The target is a DUF1937 domain-containing protein.

Target sequence: MRHEVINWGVLFAPEVRDRWEGRVFFGAGPATVAKFTAGDAPAYLASPYTKIAQRGGKWAYDLSLAASAQAAREMGRLARCGVSAISPIVQSAEIVHFERALAAAGQMLDPLDANFWESWCRPLLNVSCAVVVPDIDGWAQSDGVFREVMWTLQETQRPVFFYAEARHD

Starting binder sequence: MKKISAAKRARWRRFFRRLSKEQVINTLYYNSPDATKASLEKKTRAELSEMFEEVLDEDPGFFEDINDETLDELEEIVDKR

Folding the sequences together gives this model.
């Protein structure tokens, strides 16, 4: 079941922490992820894109490059710890960056079509053994990250690792 | 610093010349950071061509790395009927 409105309190609040014990991990960087990941399936790097890759409602290539670079940097940290991961953001950004050449033909995939890209990402999420949420600026405001996390917790038994710390209040 | 080769710039210029005004506007809209459809619609073809030359200068690696086979395919799509 999917949440339409972002509500991190259902995971981060102290009063629900016991409910998610063993499923949701906080302050959990690449080394922690490496301790829990299986060898045959990748981790899924859930990072922001749509809201941070635009300026005034228009897709901005320079912001898309930055969003992709932030995801790629975190992929590198995971790789250094021996975690094989996939990033839908690195992959989708490369697609739309290349498709700028197709814009003349009117065939460019819309970089800001959140519904299309969420559906495109679903098979990548489905084959993954864990979800990793780095604390990249904008992560908490990403509808996609929230939905991917909630789907994983509600529809699978896989863990979710947040670099961010748990709430203390 | 990668620069677009003279041969590739000429190839892209040839491609751009074949585009309709609507196709030119679409190309510049997605490749120019501050352009709006409305602002592009008001420009002359000469002004749009100048903007494209600037696009090639601002991201030369991207345009250099698109090979001639891909450009031929794009021309077929653009010229389709």
């Amino acid at each position: 079941m999917r949440h339409e409105v972002i509500n991190w309190g259902v995971l981060f609040a102290p009063e629900v922490r016991d409910r998610w014990e063993g499923r949701v991990f906080f302050g959990a960087g690449p080394a922690t992820v490496a301790k829990f990941t299986a060898g045959d399936a990748p981790a899924y790097l859930a990072s922001p894109y749509t809201k941070i890759a635009q300026r005034g409602g228009k897709w901005a290539y320079d912001l898309s490059l930055a969003a992709s670079a932030q995801a790629a940097r975190e992929m590198g940290r995971l790789a250094r710890c021996g975690v094989s991961a996939i990033s839908p953001i690195v992959q989708s950004a490369e697609i739309v960056h290349f498709e700028r050449a197709l814009a003349a033909a009117g065939q460019m995939l819309d970089p800001l079509d959140a519904n299309f890209w969420e559906s495109w990402c679903r098979p990548l999420l489905n084959v993954s053994c864990a979800v990793v949420v780095p604390d990249i600026d904008g992560w908490a405001q990403s509808d996609g990250v929230f939905r991917e996390v909630m789907w994983t917790l509600q529809e699978t038994q896989r863990p979710v690792f947040f670099y961010a710390e748990a709430r203390h209040d | 610093m990668k620069k677009i080769s003279a041969a590739k710039r000429a190839r892209w210029r040839r491609f751009f010349r074949r585009l309709s005004k609507e196709q030119v506007i679409n190309t510049l809209y997605y490749n120019s950071p501050d352009a709006t459809k409305a602002s592009l619609e008001k420009k002359t073809r000469a002004e749009l061509s100048e903007m494209f030359e600037e696009v090639l200068d601002e991201d030369p690696g991207f345009f250099e790395d698109i090979n001639d086979e891909t450009l031929d395919e794009l021309e077929e799509i653009v010229d389709k009927r």

Every structure here is a computed model of target and binder together, and every binding outcome is a prediction drawn from such a model.

Mutant 1 introduces N26M, N31W and D59L into the starting binder, our initial template, and ranks worse. Two asparagines in helix 2 and a loop aspartate all become hydrophobic. Neither template nor mutant is placed reliably on the target, so there are no contacts to explain the difference.

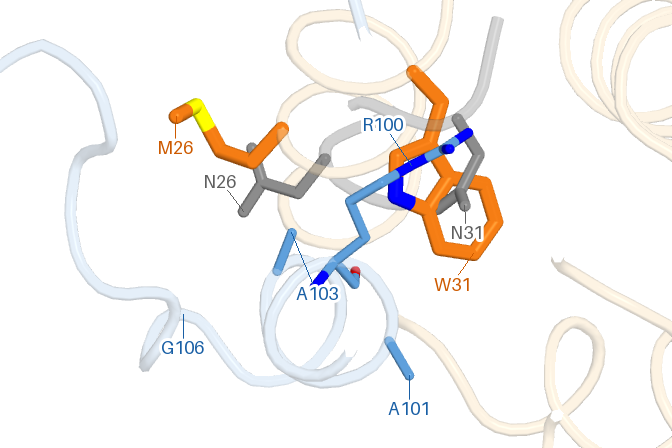
Binder substitutions N31W and N26M near target R100, A101, A103 and G106, with old side chains in gray, new ones in orange and target residues in blue. These views use one predicted model apiece and draw its polar contacts as dashes; the text follows the consensus of the predictions, so the two can differ.

Mutant 2 carries S32L and I66W in loops and V78L in helix 6, and the predicted effect is negative. Each new side chain is larger and nonpolar, but the binding mode remains undefined and the cause is unclear.

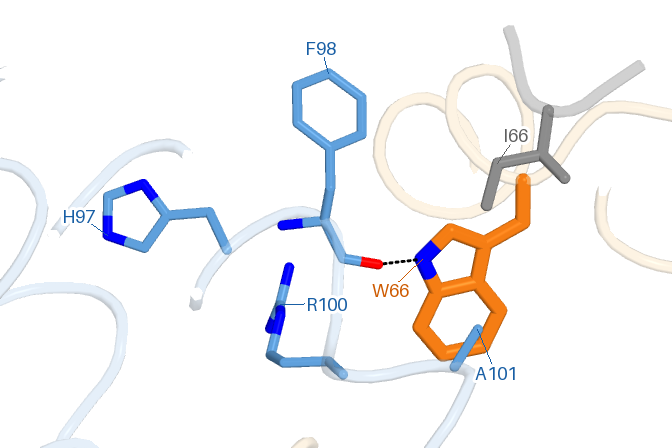
Binder I66W beside target H97, F98, R100 and A101.

Mutant 3, with D59E, F62M and V78Y, comes out behind in the prediction. It lengthens a loop acid, removes an aromatic ring from helix 5 and adds one to helix 6. Again the model offers no trustworthy interface to interpret, and we keep the starting sequence.

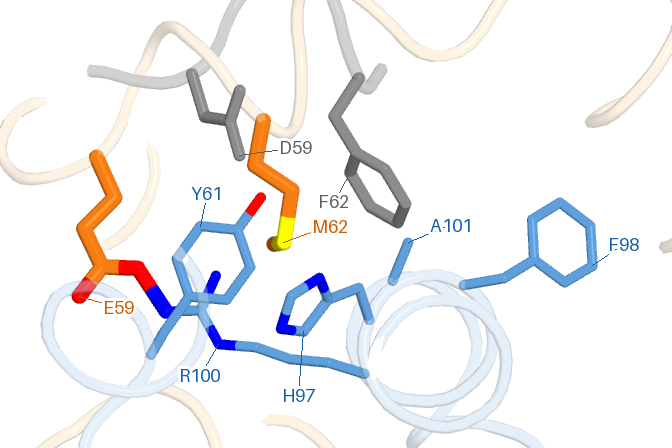
Binder F62M and D59E with target Y61, H97, F98, R100 and A101.

Mutant 4 combines N26S, P33N and I77L and ranks better. A defined binding mode now appears. In binder helix 2, S26 hydrogen-bonds to the backbone of target A103, and in helix 6, L77 rests against target A105. Binder N33, in a loop, makes a backbone hydrogen bond to target R55 and lies against target D62, hydrogen-bonding to its backbone. Proline has neither a backbone NH nor a polar side chain, so asparagine plausibly equips this loop to grip the target, although the three substitutions must share the credit. This mutant becomes the template.

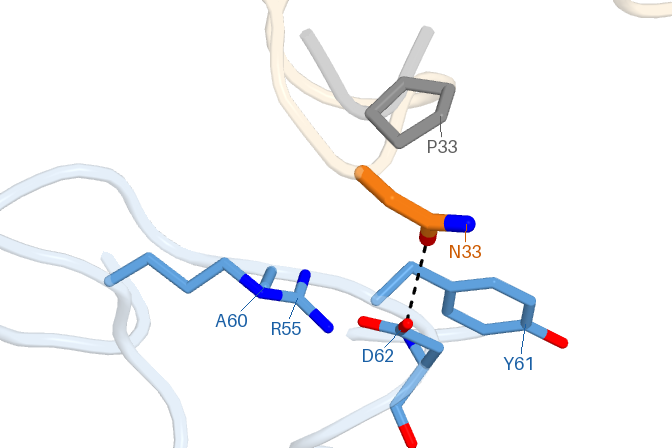
Binder P33N among target R55, A60, Y61 and D62.

Mutant 5 makes Y30E, L74W and R81Q and is predicted to bind far worse. In the template, binder Y30 lies against target W59, A103, M108 and P111, binder L74 meets target A101 and L102, and the terminal R81 hydrogen-bonds to the backbone of target A105. The mutant can no longer be placed with confidence. A charged glutamate is probably a poor replacement for a ring on such a nonpolar patch, but crowding by tryptophan or loss of the arginine could also contribute.

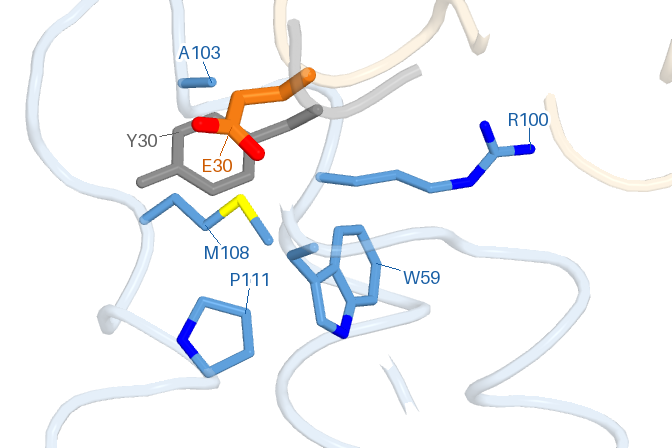
Binder Y30E with target W59, R100, A103, M108 and P111.

Mutant 6 brings in Q23L, N31F and D34E and comes out ahead in the prediction. Binder L23 keeps the glutamine's contact with target A104, now pairing a nonpolar side chain with a methyl group. Binder F31 gives up the asparagine's hydrogen bonds to target R100 but still leans on it, as a ring can against an arginine's long side chain. Binder E34 loses the salt bridge to target R55 and only grazes target K58.

The neighbors adjust too. Binder T27 gains a hydrogen bond to the backbone of target A104, while binder Y30 reaches target R100 and binder I66 reaches target F98. Binder S26 loses its hydrogen bond, and binder F62 and V78 leave target R100 and A104, respectively. Better nonpolar fit may outweigh the lost polar bonds. All three substitutions enter the template.

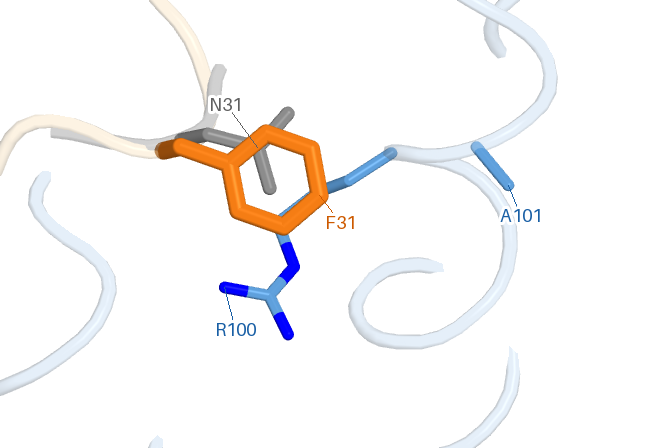
Binder N31F next to target R100 and A101.

For mutant 7, L23H with F31W, the predicted effect is strongly negative. Binder H23 fails to hold the leucine's contact with target A104. Binder W31 stays against target R100 and even adds hydrogen bonds to it, but binder Y30 loses that arginine, and binder F62 and I66 both come away from target F98. The larger ring may shift the binder off this aromatic contact, though the histidine could be responsible as well. Extra hydrogen bonds do not guarantee a better rank.

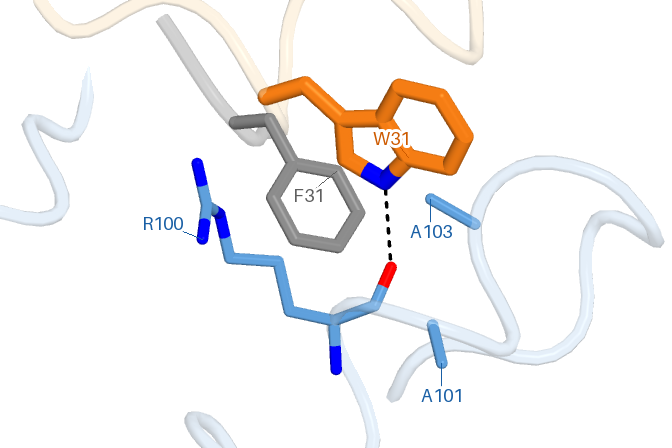
Binder F31W with target R100, A101 and A103.

Mutant 8 pairs Y29L with F62Q and ranks far worse. In the template, binder Y29 lies along target K58 and makes a backbone hydrogen bond to it, while binder F62 covers target F98 and A101. With both rings gone, the model finds no dependable placement. Leucine keeps a backbone able to bond but offers less flat surface, and glutamine is polar where the target is hydrophobic. Either could explain the loss.

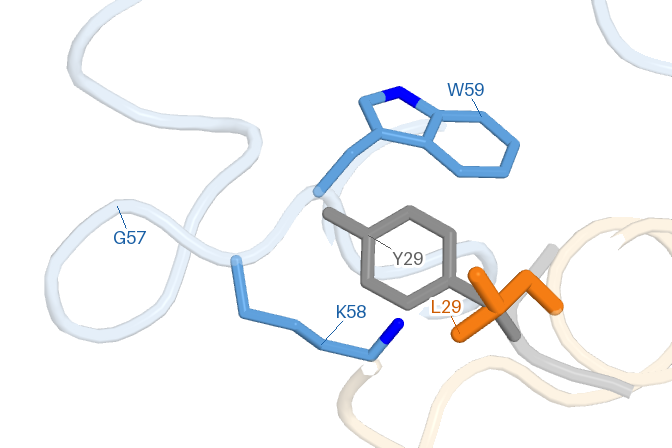
Binder Y29L, overlaid on the template's pose, near target G57, K58 and W59.

Mutant 9, carrying L23Q, F31M and R81E, is predicted to bind worse. Binder Q23 still touches target A104, and binder M31 still touches target R100. Binder E81 settles against target A105, which the arginine only brushed. Nearby, part of the rearrangement seen in mutant 6 reverses: binder T27 loses its hydrogen bond to target A104, and binder S26, F62 and V78 recover their earlier contacts. This suggests that leucine at 23, phenylalanine at 31, or both help seat helix 2 favorably, although the charge reversal at 81 complicates the comparison.

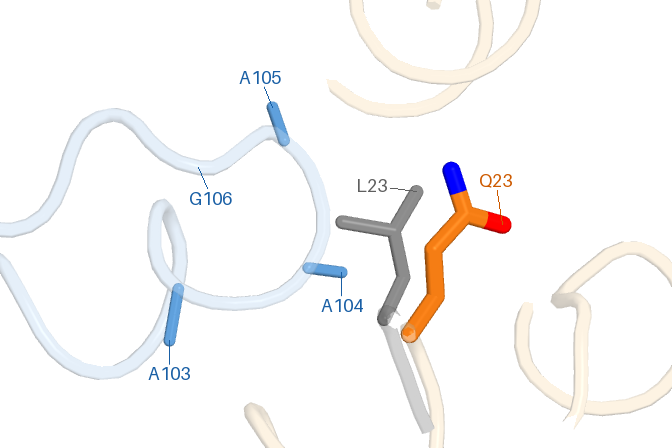
Binder L23Q beside target A103, A104, A105 and G106.

Mutant 10 has L23S, N33K and V55L and falls far behind in the prediction. Its position on the target becomes uncertain. Serine offers target A104 much less nonpolar surface than leucine does, and lysine replaces the compact amide that bonded to the backbone of target D62. That target residue is acidic, yet a long positive side chain need not suit a backbone contact, especially near target R55. Binder V55, in helix 4, had no persistent target contact, so any effect there may be indirect.

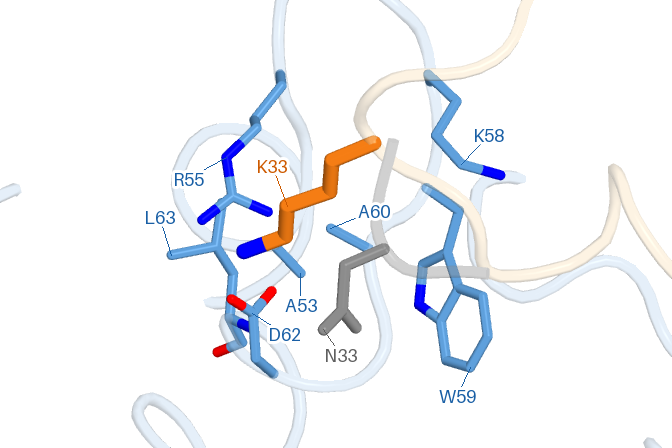
Binder N33K, overlaid on the template's pose, with target residues including R55, K58, W59 and D62.

With Y29A, F31M and N33K, mutant 11 ranks far worse. The binder loses the rings that lay against target K58 and R100, together with the asparagine at target D62, and no reliable complex emerges. Methionine at 31 was compatible with a defined interface in mutant 9, so suspicion falls more on the other two substitutions.

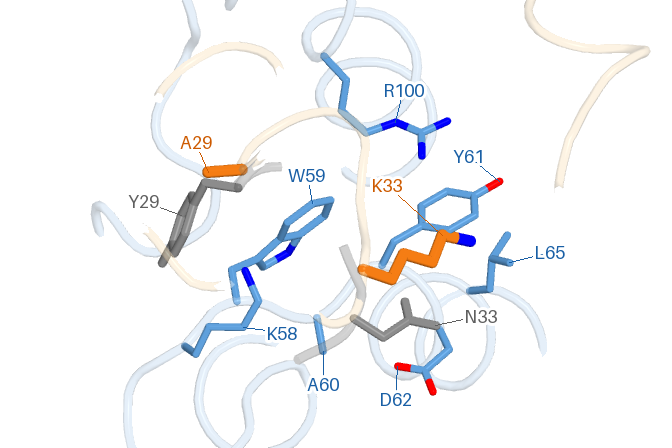
Binder N33K and Y29A, overlaid on the template's pose, near target K58, W59, D62 and R100.

Mutant 12 makes F31Y, N33H and E34N, and its predicted effect is strongly negative. The ring facing target R100 gains a hydroxyl, the asparagine at target D62 becomes a bulkier histidine, and the acid near target K58 is neutralized. The binding mode is again unresolved. Every mutant that replaces binder N33 has fared this way, which points to a need for its size and bonding geometry, though none changes it alone.

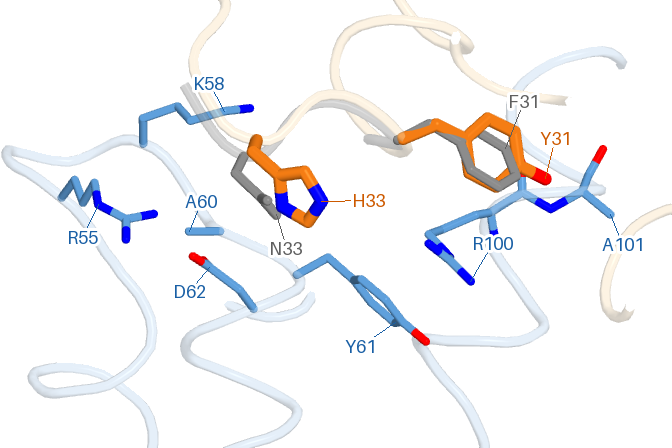
Binder N33H and F31Y, overlaid on the template's pose, with target R55, K58, D62 and R100.

Mutant 13, with Y30N, A35Q and V78E, is predicted to bind much worse. In the template, binder Y30 spans target W59, R100, M108 and P111, binder A35 bonds through its backbone to target K58, and binder V78 sits on target A105. The mutant has no well-supported placement. As in mutant 5, a smaller polar residue probably cannot cover the tyrosine's patch, and here a charge also faces a target alanine.

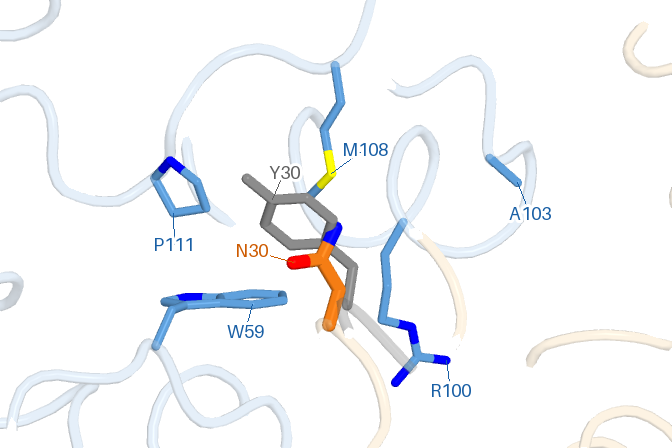
Binder Y30N with target W59, R100, A103, M108 and P111.

Mutant 14 introduces A35D, L77I and V78I and ranks worse. Binder D35 keeps the backbone hydrogen bond to target K58, and binder I77 keeps the leucine's contacts with target A105 and Q107. However, binder I78 only skims target A104 and A105, where valine sat firmly on A105, and binder L74 loses target A101. Helix 6 seems sensitive to side-chain shape even when hydrophobicity is preserved, although an effect of the aspartate cannot be excluded.

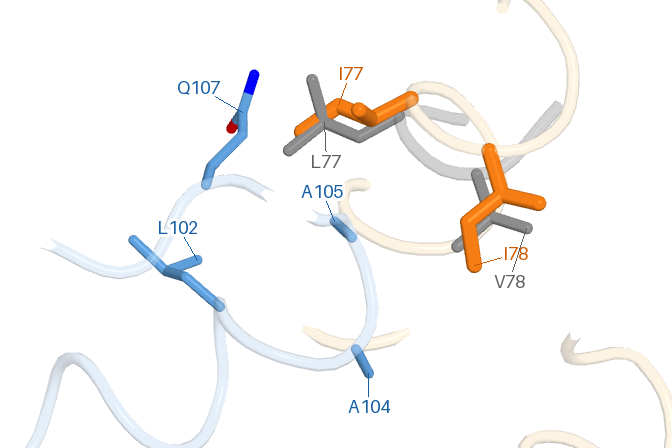
Binder L77I and V78I against target L102, A104, A105 and Q107.

Mutant 15 combines I66Y and N67P, in the loop before helix 6, and comes out ahead in the prediction. Binder I66 touched only target F98, whereas Y66 also reaches target A101. Binder N67 had no lasting contact, but P67 rests on target F98. Elsewhere, binder Y29 gains a hydrogen bond to the backbone of target W59, binder F31 extends to target A101, and binder R81 closes onto target A105. Both new rings suit an aromatic neighbor, and proline may also stiffen the loop. Size alone is not an evident explanation, since tryptophan at 66 was part of the unsuccessful mutant 2, albeit on a different template. Both substitutions are kept.

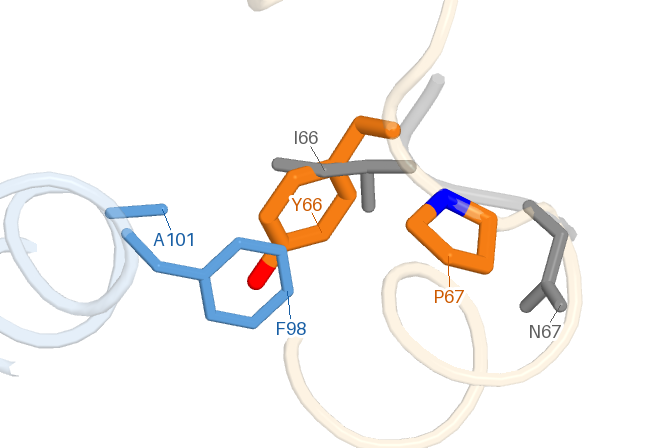
Binder I66Y and N67P with target F98 and A101.

Mutant 15 is the best design overall. It ranks far better than the start, has a confidently modeled interface, and carries Q23L, N26S, N31F, P33N, D34E, I66Y, N67P and I77L.

Final binder sequence: MKKISAAKRARWRRFFRRLSKELVISTLYYFSNEATKASLEKKTRAELSEMFEEVLDEDPGFFEDYPDETLDELEELVDKR

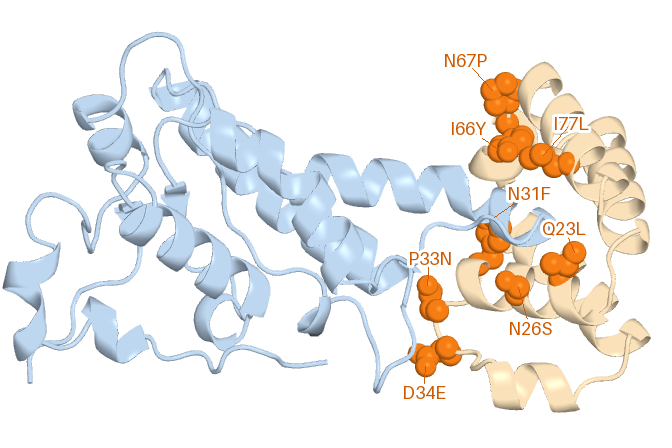
The whole final complex, with the target in pale blue, the binder in pale orange and side chains that differ from the start as orange spheres.

Against this target, the predictions favor close nonpolar cover of the helical stretch from F98 to A105. Target F98 and A101 take aromatic rings from binder F62 and Y66, with binder P67 and T70 also touching F98. The target's small A104 and A105 and nearby L102 are met by binder F15, L19, L23, L74, L77 and V78. Binder Y30 supplies a broad ring across target W59, R100, A103, M108 and P111, and binder F31 lies on target R100 and A101.

The favored polar contacts rely heavily on backbone. Binder Y29, S32 and A35 bond through theirs to target K58, a compact asparagine at binder 33 links target R55 and D62, and binder T27 and R81 bond to the backbone of target A104 and A105. In the final model, binder E34 and D59 also form salt bridges with target R55 and R100, respectively.

The predictions disfavor mutants that remove the rings at binder 29, 30 or 62, replace N33, put polar residues at 23, exchange F31 for tryptophan, tyrosine or methionine, or reshape the nonpolar face of helix 6. Because substitutions always came in groups, these preferences are inferences, best supported where several mutants agree, as at binder positions 30 and 33.